The surface this nanobody covers is a patch of helices and adjoining loops on a putative PIN family toxin from Meiothermus, part of a toxin-antitoxin system. The patch mixes hydrophobic side chains with small polar residues and a few charged ones. Every structure and effect described here is computed, and none is measured.

Target sequence: MRIVLDTNVFVSSLLSKPGSTTRRIRKAWEKGAFEVCTSEYQIEEIRRILNEKFRVLTTTSERAELIAEIRKACILIEPKQKRGLSKDEDDNPLLDLAVEAGAQYMVSGDEHVVSVKHKRLKILTPAQFLEQIKQSL

Starting nanobody: QVQLVESGGGLVRTGGSLRLSCAASGSGVILDSAKWYRQAPGLQREWIATIEADGSVKYASSVEGRFTGSRENEETVYLYLNNLEPEDTAVYYCEVRDFVDGRRYWGQGTQVTVSS

Numbering runs sequentially along each chain and follows no antibody scheme. In the starting model, the binder's CDR3 places F99 against target N8, V11, I49 and F54, with D101 beside target G109 and R103 in a salt bridge with target E111. In CDR1, I30 lies against target S12, L15, S16 and F54, while D32 pairs with target K53, which A53 of CDR2 also touches. Framework residues R71 and E75 meet target L57 and K17, respectively.

All mutations are in the binder. Each candidate is made from, and compared with, the current lead, which at first is the starting nanobody.

## Candidate 1: F99M

The binder is altered by F99M in CDR3, and its predicted grip on the target loosens. Methionine keeps the hydrogen bond to the backbone at target N8 and still touches N8, V11 and F54, but it trades I49 for S12. A slim, flexible chain probably fills this largely hydrophobic site less well than a flat ring does. F99 stays.

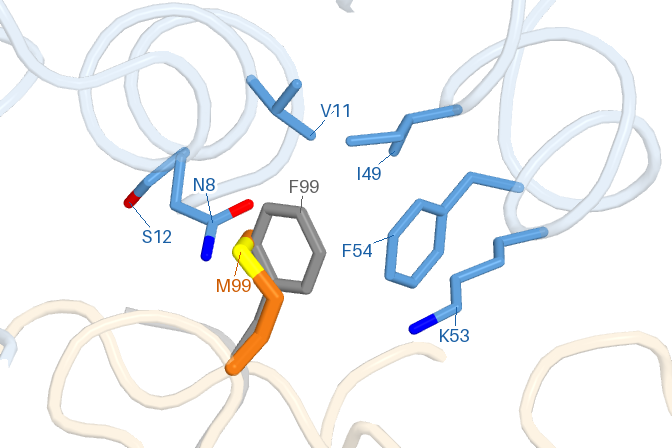
F99M near target N8, V11, S12, I49 and F54, with the old side chain in gray, the new one in orange and target residues in blue. These views use one predicted model apiece and draw its polar contacts as dashes; the text counts only contacts that most of the models share.

## Candidate 2: F99A

The F99A variant's predicted grip is far looser than the current lead's. The model no longer places the binder with confidence, so there are no new contacts to read. Alanine removes the whole ring that lay against target N8, V11, I49 and F54, and the size of the effect suggests that this ring anchors the interface. The mutation is dropped.

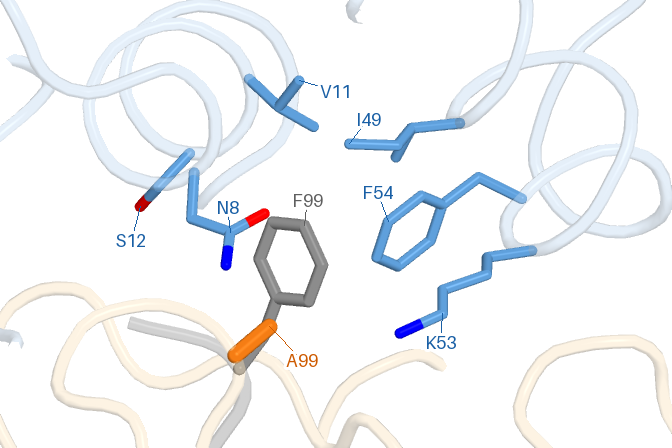
F99A with target N8, V11, I49 and F54.

## Candidate 3: F99Y

Bottom line on F99Y: predicted binding is about the same. Tyrosine keeps contact with target N8, V11 and F54 and adds K53, while giving up I49 and the backbone hydrogen bond at N8. In CDR2, binder A53 now touches target F54, and binder D54 forms a backbone-to-backbone hydrogen bond with target K53. The site seems to accept either aromatic ring, with gains and losses roughly cancelling. The current lead keeps F99.

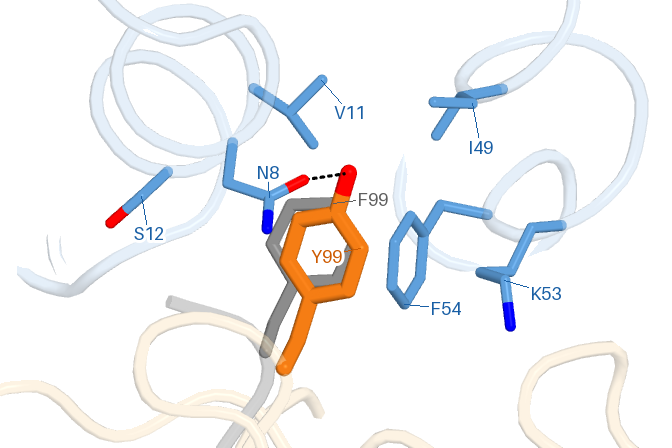
F99Y with target N8, V11, I49, K53 and F54.

## Candidate 4: F99I

What F99I does is reduce predicted binding. Isoleucine retains the backbone hydrogen bond and the contacts with target N8, V11 and F54, but does not reach I49. Tyrosine misses I49 too, with no net penalty, so that loss is unlikely to be the whole story. The series suggests that the site wants the breadth of an aromatic ring, and that hydrophobicity alone is not enough. F99 is retained.

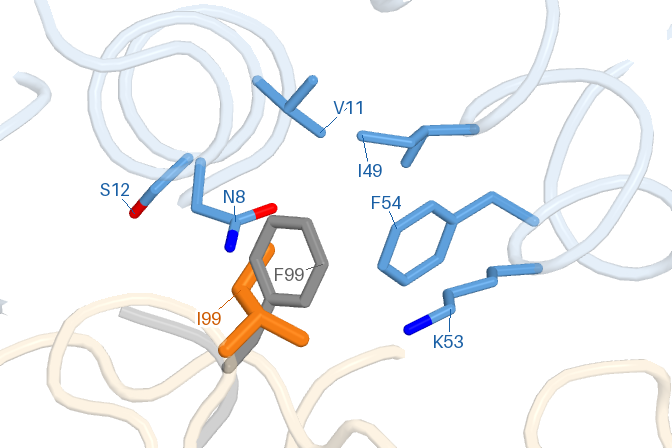
F99I with target N8, V11, I49 and F54.

## Candidate 5: V100L

Of the current lead and the V100L variant, the better predicted binder is the variant. Valine at this CDR3 position only grazes the surrounding target residues, whereas leucine settles against V9, T22 and G109. Its extra carbon plausibly closes a gap, burying nonpolar surface without bringing in a charge.

Elsewhere, binder S27 gains a hydrogen bond to the backbone of target T21, and binder D32 and A53 come to rest against target K53 and F54, respectively. Binder I30 loses touch with target S16. V100L is carried forward.

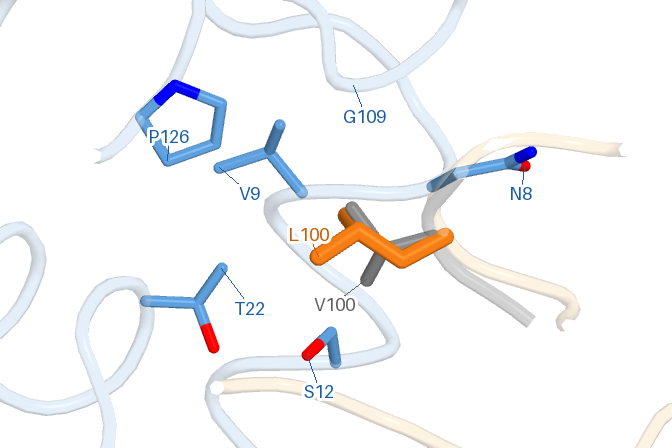
V100L with target N8, V9, S12, T22, G109 and P126.

## Candidate 6: G28D

The binder is altered by G28D in CDR1, which tightens its modelled grip. Glycine offers only a backbone hydrogen bond with target S12. Aspartate instead nestles against target S20, T21 and T22, hydrogen bonding to all three and to the backbone of both threonines. These residues lie where a loop runs into a helix, and the hydroxyls and exposed backbone amides at such a spot are natural partners for a carboxylate, which likely explains the gain.

Binder I30 regains target S16 and L100 adds target N8, while D32 and F99 ease away from target K53. G28D joins V100L in the current lead.

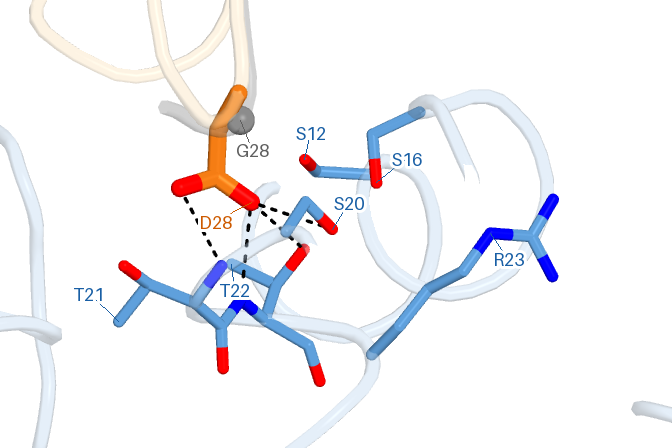
G28D with target S12, S16, S20, T21 and T22.

## Candidate 7: D54N, D98L, D101T and G102K

The variant with D54N, D98L, D101T and G102K has a tighter predicted grip than the current lead. In CDR2, N54 rests against target K53, which the aspartate only brushed. In CDR3, T101 makes firmer contact with target G109, and K102 lies against target D110 and forms a salt bridge where glycine had no lasting contact. Position 98 stays clear of the target with either residue. Binder D28 also adds a hydrogen bond to target S16 and sits less snugly against S20.

Removing acidic groups from CDR3 may suit a surface that carries target D110 and E111, but the mutations arrive together and none can be credited individually. All four are carried forward.

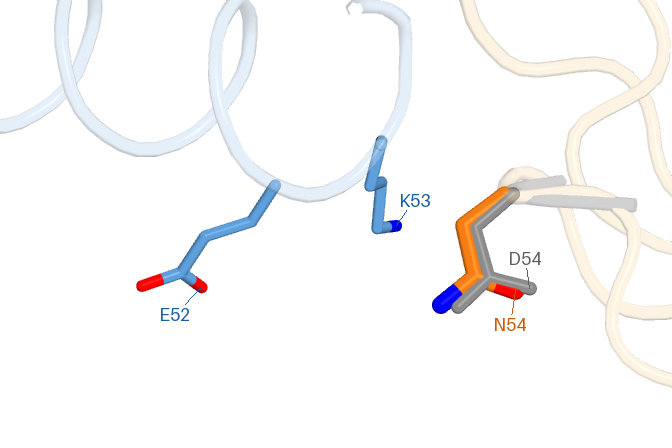
D54N with target E52 and K53.

## Candidate 8: L100R

Bottom line on L100R: much poorer predicted binding. Leucine touches target N8, V9, T22, G109 and P126, and arginine keeps only P126. Binder I30 also loses target S16. A long, charged side chain appears ill suited to the space that leucine fills, and it forms no salt bridge in compensation, even with target D110 nearby. L100 stays.

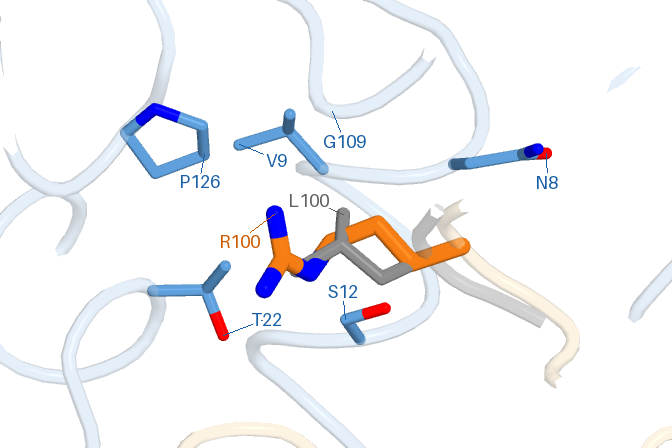
L100R with target N8, V9, T22, G109 and P126.

## Candidate 9: K102G

What K102G does is leave predicted binding about where it was. Going back to glycine removes both the salt bridge and the side-chain contact with target D110. That pairing therefore seems to contribute little, perhaps because water competes well for charges at the edge of an interface. It also suggests that the gain in candidate 7 does not depend on the lysine. The current lead is unchanged and keeps K102.

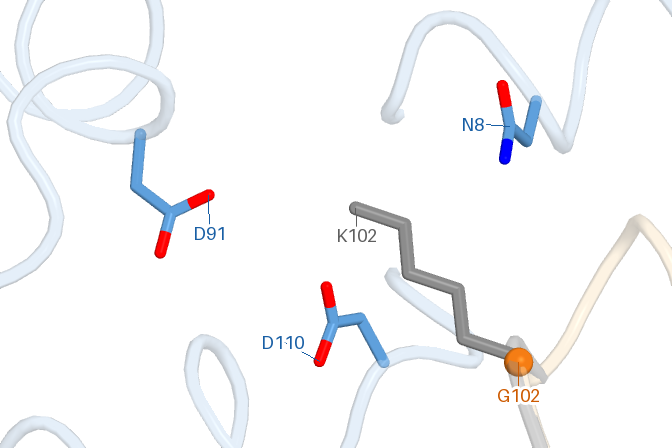
K102G with target N8, D91 and D110.

## Candidate 10: L100K

Between the current lead and the L100K variant, the better predicted binder is the lead, by a wide margin. Lysine makes only glancing contact with target N8, S12, T22, G109, D110 and P126, and binder I30 again loses target S16. Taken with arginine, this suggests that extra length helps only when the side chain is nonpolar and can settle into the site. The mutation is not kept.

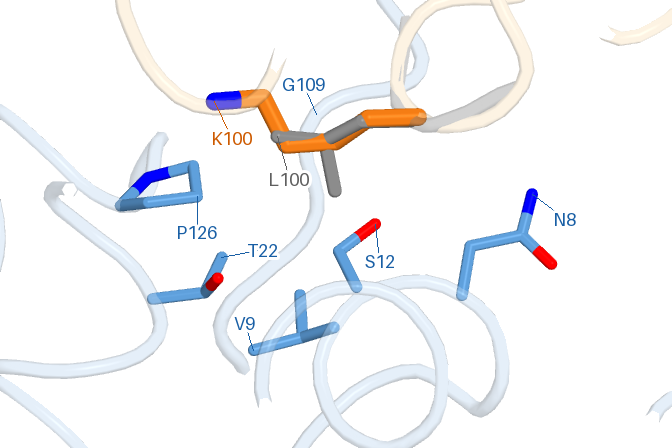
L100K with target N8, V9, S12, T22, G109 and P126.

## Candidate 11: D28S, N54Q, F99N and T101Q

The binder is altered by D28S, N54Q, F99N and T101Q, and its predicted grip loosens sharply. No reliable binding arrangement emerges. The set removes the carboxylate that binds around target S20 to T22, swaps the ring at target V11 and F54 for a small polar amide, and lengthens the residues facing target K53 and G109. Given candidate 2, losing the ring could be enough, but the effects cannot be separated. None is carried forward.

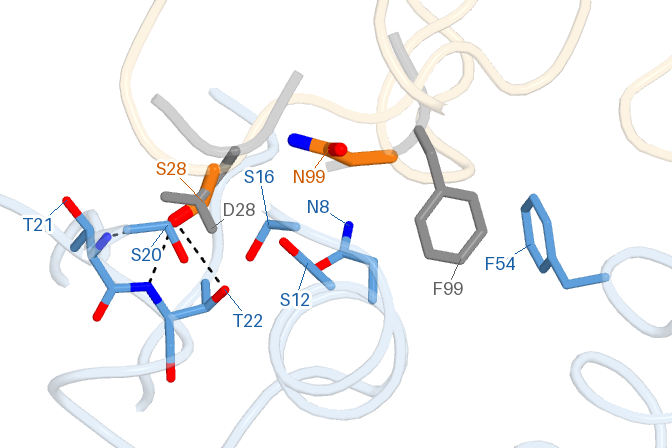
D28S and F99N with target N8, S16, S20, T21, T22 and F54.

## Candidate 12: D28L

The D28L variant's modelled grip is looser than before. Leucine still lies against target T21 and T22, but it makes none of the aspartate's hydrogen bonds. Neighboring S27 loses its own bonds to target T21, and binder E75 loses contact with target K17, although binder A53 picks up target F54. Since leucine is roughly the size of aspartate, the site appears to reward hydrogen bonding more than simple filling. D28 stays.

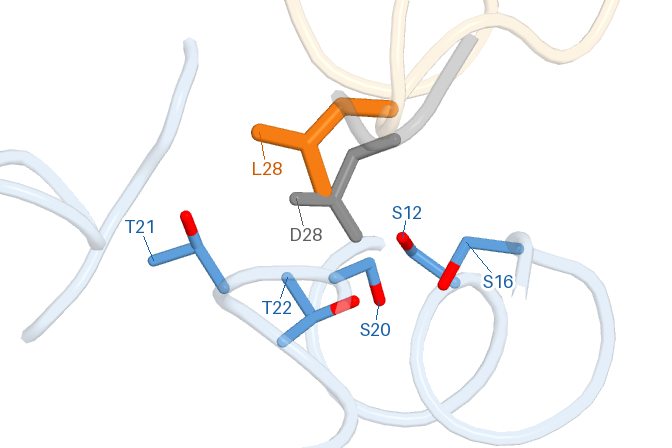
D28L with target S16, S20, T21 and T22.

## Candidate 13: D28G, A34T, N54D and K102N

Bottom line on D28G, A34T, N54D and K102N together: poorer predicted binding. Glycine at 28 only skims target S12, S16 and S20, and the aspartate's hydrogen bond network is gone. Position 34 has no lasting target contact either way, D54 still rests against target K53, and N102 replaces the salt bridge to target D110 with a hydrogen bond. Binder L100 loses target N8 and G109, while binder A53 gains target F54.

D28G is the likeliest cause in light of candidates 6 and 12, though this combination does not isolate it. The set is dropped.

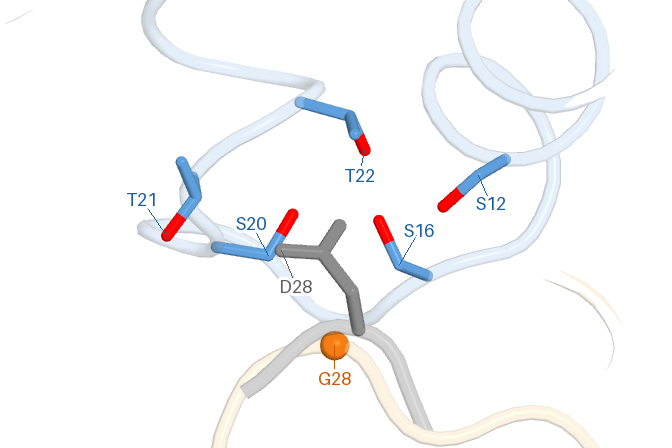
D28G with target S12, S16, S20, T21 and T22.

## Candidate 14: K102N

What K102N does by itself is leave predicted binding essentially unchanged. Asparagine hydrogen bonds to target D110 in place of the lysine's salt bridge. As with glycine, losing the charge seems to cost little, which makes this mutation an unlikely source of the decline in candidate 13. The current lead keeps K102.

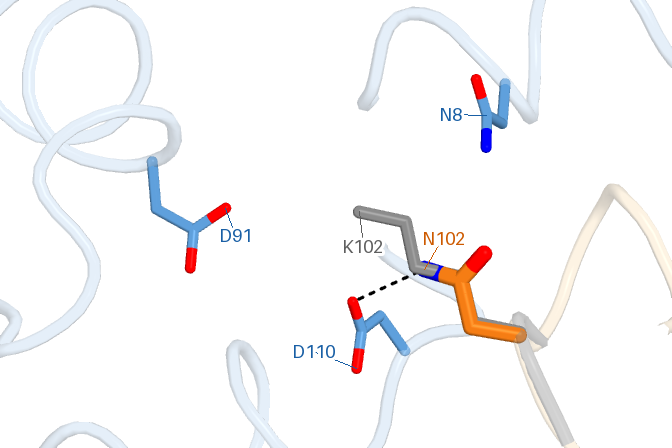
K102N with target N8, D91 and D110.

## Candidate 15: S27G, D32R, F99M and R103Y

Of the current lead and the variant with S27G, D32R, F99M and R103Y, the lead is by far the better predicted binder. The variant's position on the target is too uncertain for its contacts to be read. S27G removes a hydroxyl that bonds to target T21, D32R puts a positive charge where an acid paired with target K53, and R103Y removes the partner of target E111. F99M is already unfavorable by itself in the starting design. Each could contribute, their shares are unknown, and none is kept.

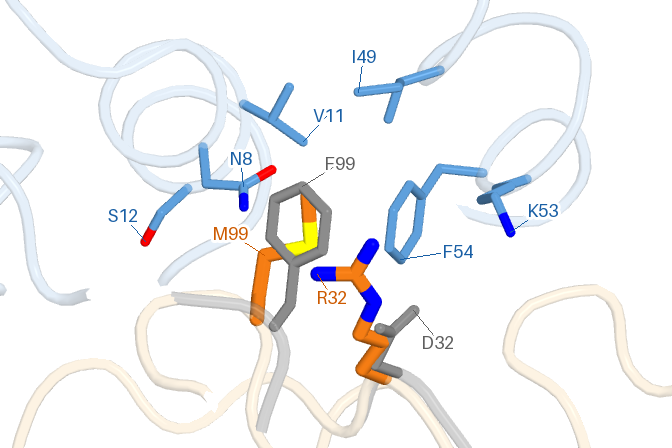
F99M and D32R with target N8, V11, I49, K53 and F54.

## Candidate 16: S33N

The binder is altered by S33N in CDR1, and its predicted grip stays much as it was. Neither serine nor asparagine makes lasting contact with the target, so a polar swap here has little to act on. Binder A53 gains contact with target F54, but that contact has appeared alongside better, worse and unchanged outcomes and seems to decide little. S33 is retained.

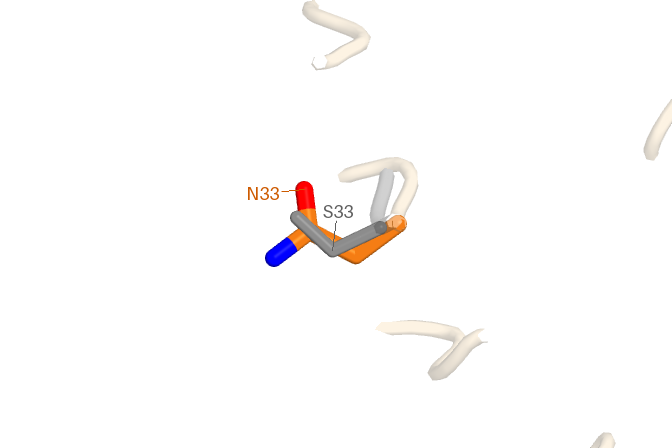
S33N, with no target residue close enough to be drawn.

## Candidate 17: K102H

The K102H variant's predicted grip is no tighter or looser than before. Histidine lies against target D110 without forming a salt bridge. Lysine, glycine, asparagine and histidine all fare similarly here, so the position appears permissive. The current lead stands.

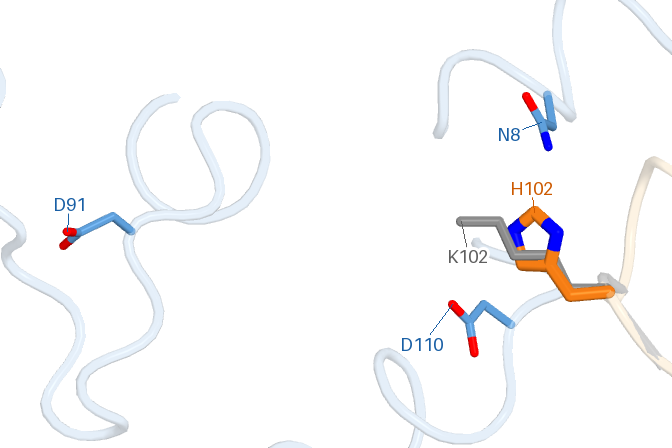
K102H with target N8, D91 and D110.

## The final design

The best design overall is candidate 7, which carries G28D, D54N, D98L, V100L, D101T and G102K. It is predicted to bind far better than the starting nanobody, and its modelled interface is a confident one.

Final sequence: QVQLVESGGGLVRTGGSLRLSCAASGSDVILDSAKWYRQAPGLQREWIATIEANGSVKYASSVEGRFTGSRENEETVYLYLNNLEPEDTAVYYCEVRLFLTKRRYWGQGTQVTVSS

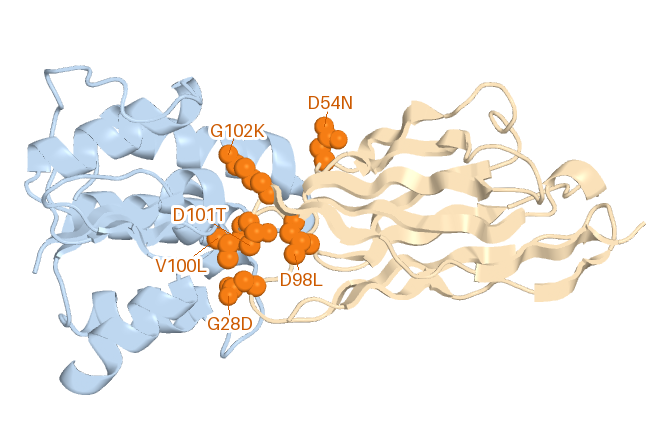
The whole final complex, with the target in pale blue, the binder in pale orange and side chains that differ from the start as orange spheres.

## What this target wants

The predictions favor an interface carried by binder positions 99, 100 and 28. Position 99 needs an aromatic ring, phenylalanine or tyrosine, against target N8, V11 and F54. Position 100 does best with leucine, a nonpolar side chain long enough to reach target V9, T22 and G109. Position 28 favors aspartate, which can hydrogen bond to target S16, S20 and T22 and to the backbone of T21 and T22.

Around these, the final model has binder S27 bonded to target T21, I30 against target L15 and F54, and salt bridges from binder D32, E75 and R103 to target K53, K17 and E111, respectively. None of these binder residues is mutated alone, so their individual worth is uncertain. The same holds for binder R97, which sits near the like charge of target K53. Position 102 tolerates varied side chains despite its salt bridge, and position 33 accepts asparagine as readily as serine.

The predictions argue against small or non-aromatic residues at 99, long positively charged residues at 100, and replacements at 28 that give up the aspartate's hydrogen bonds.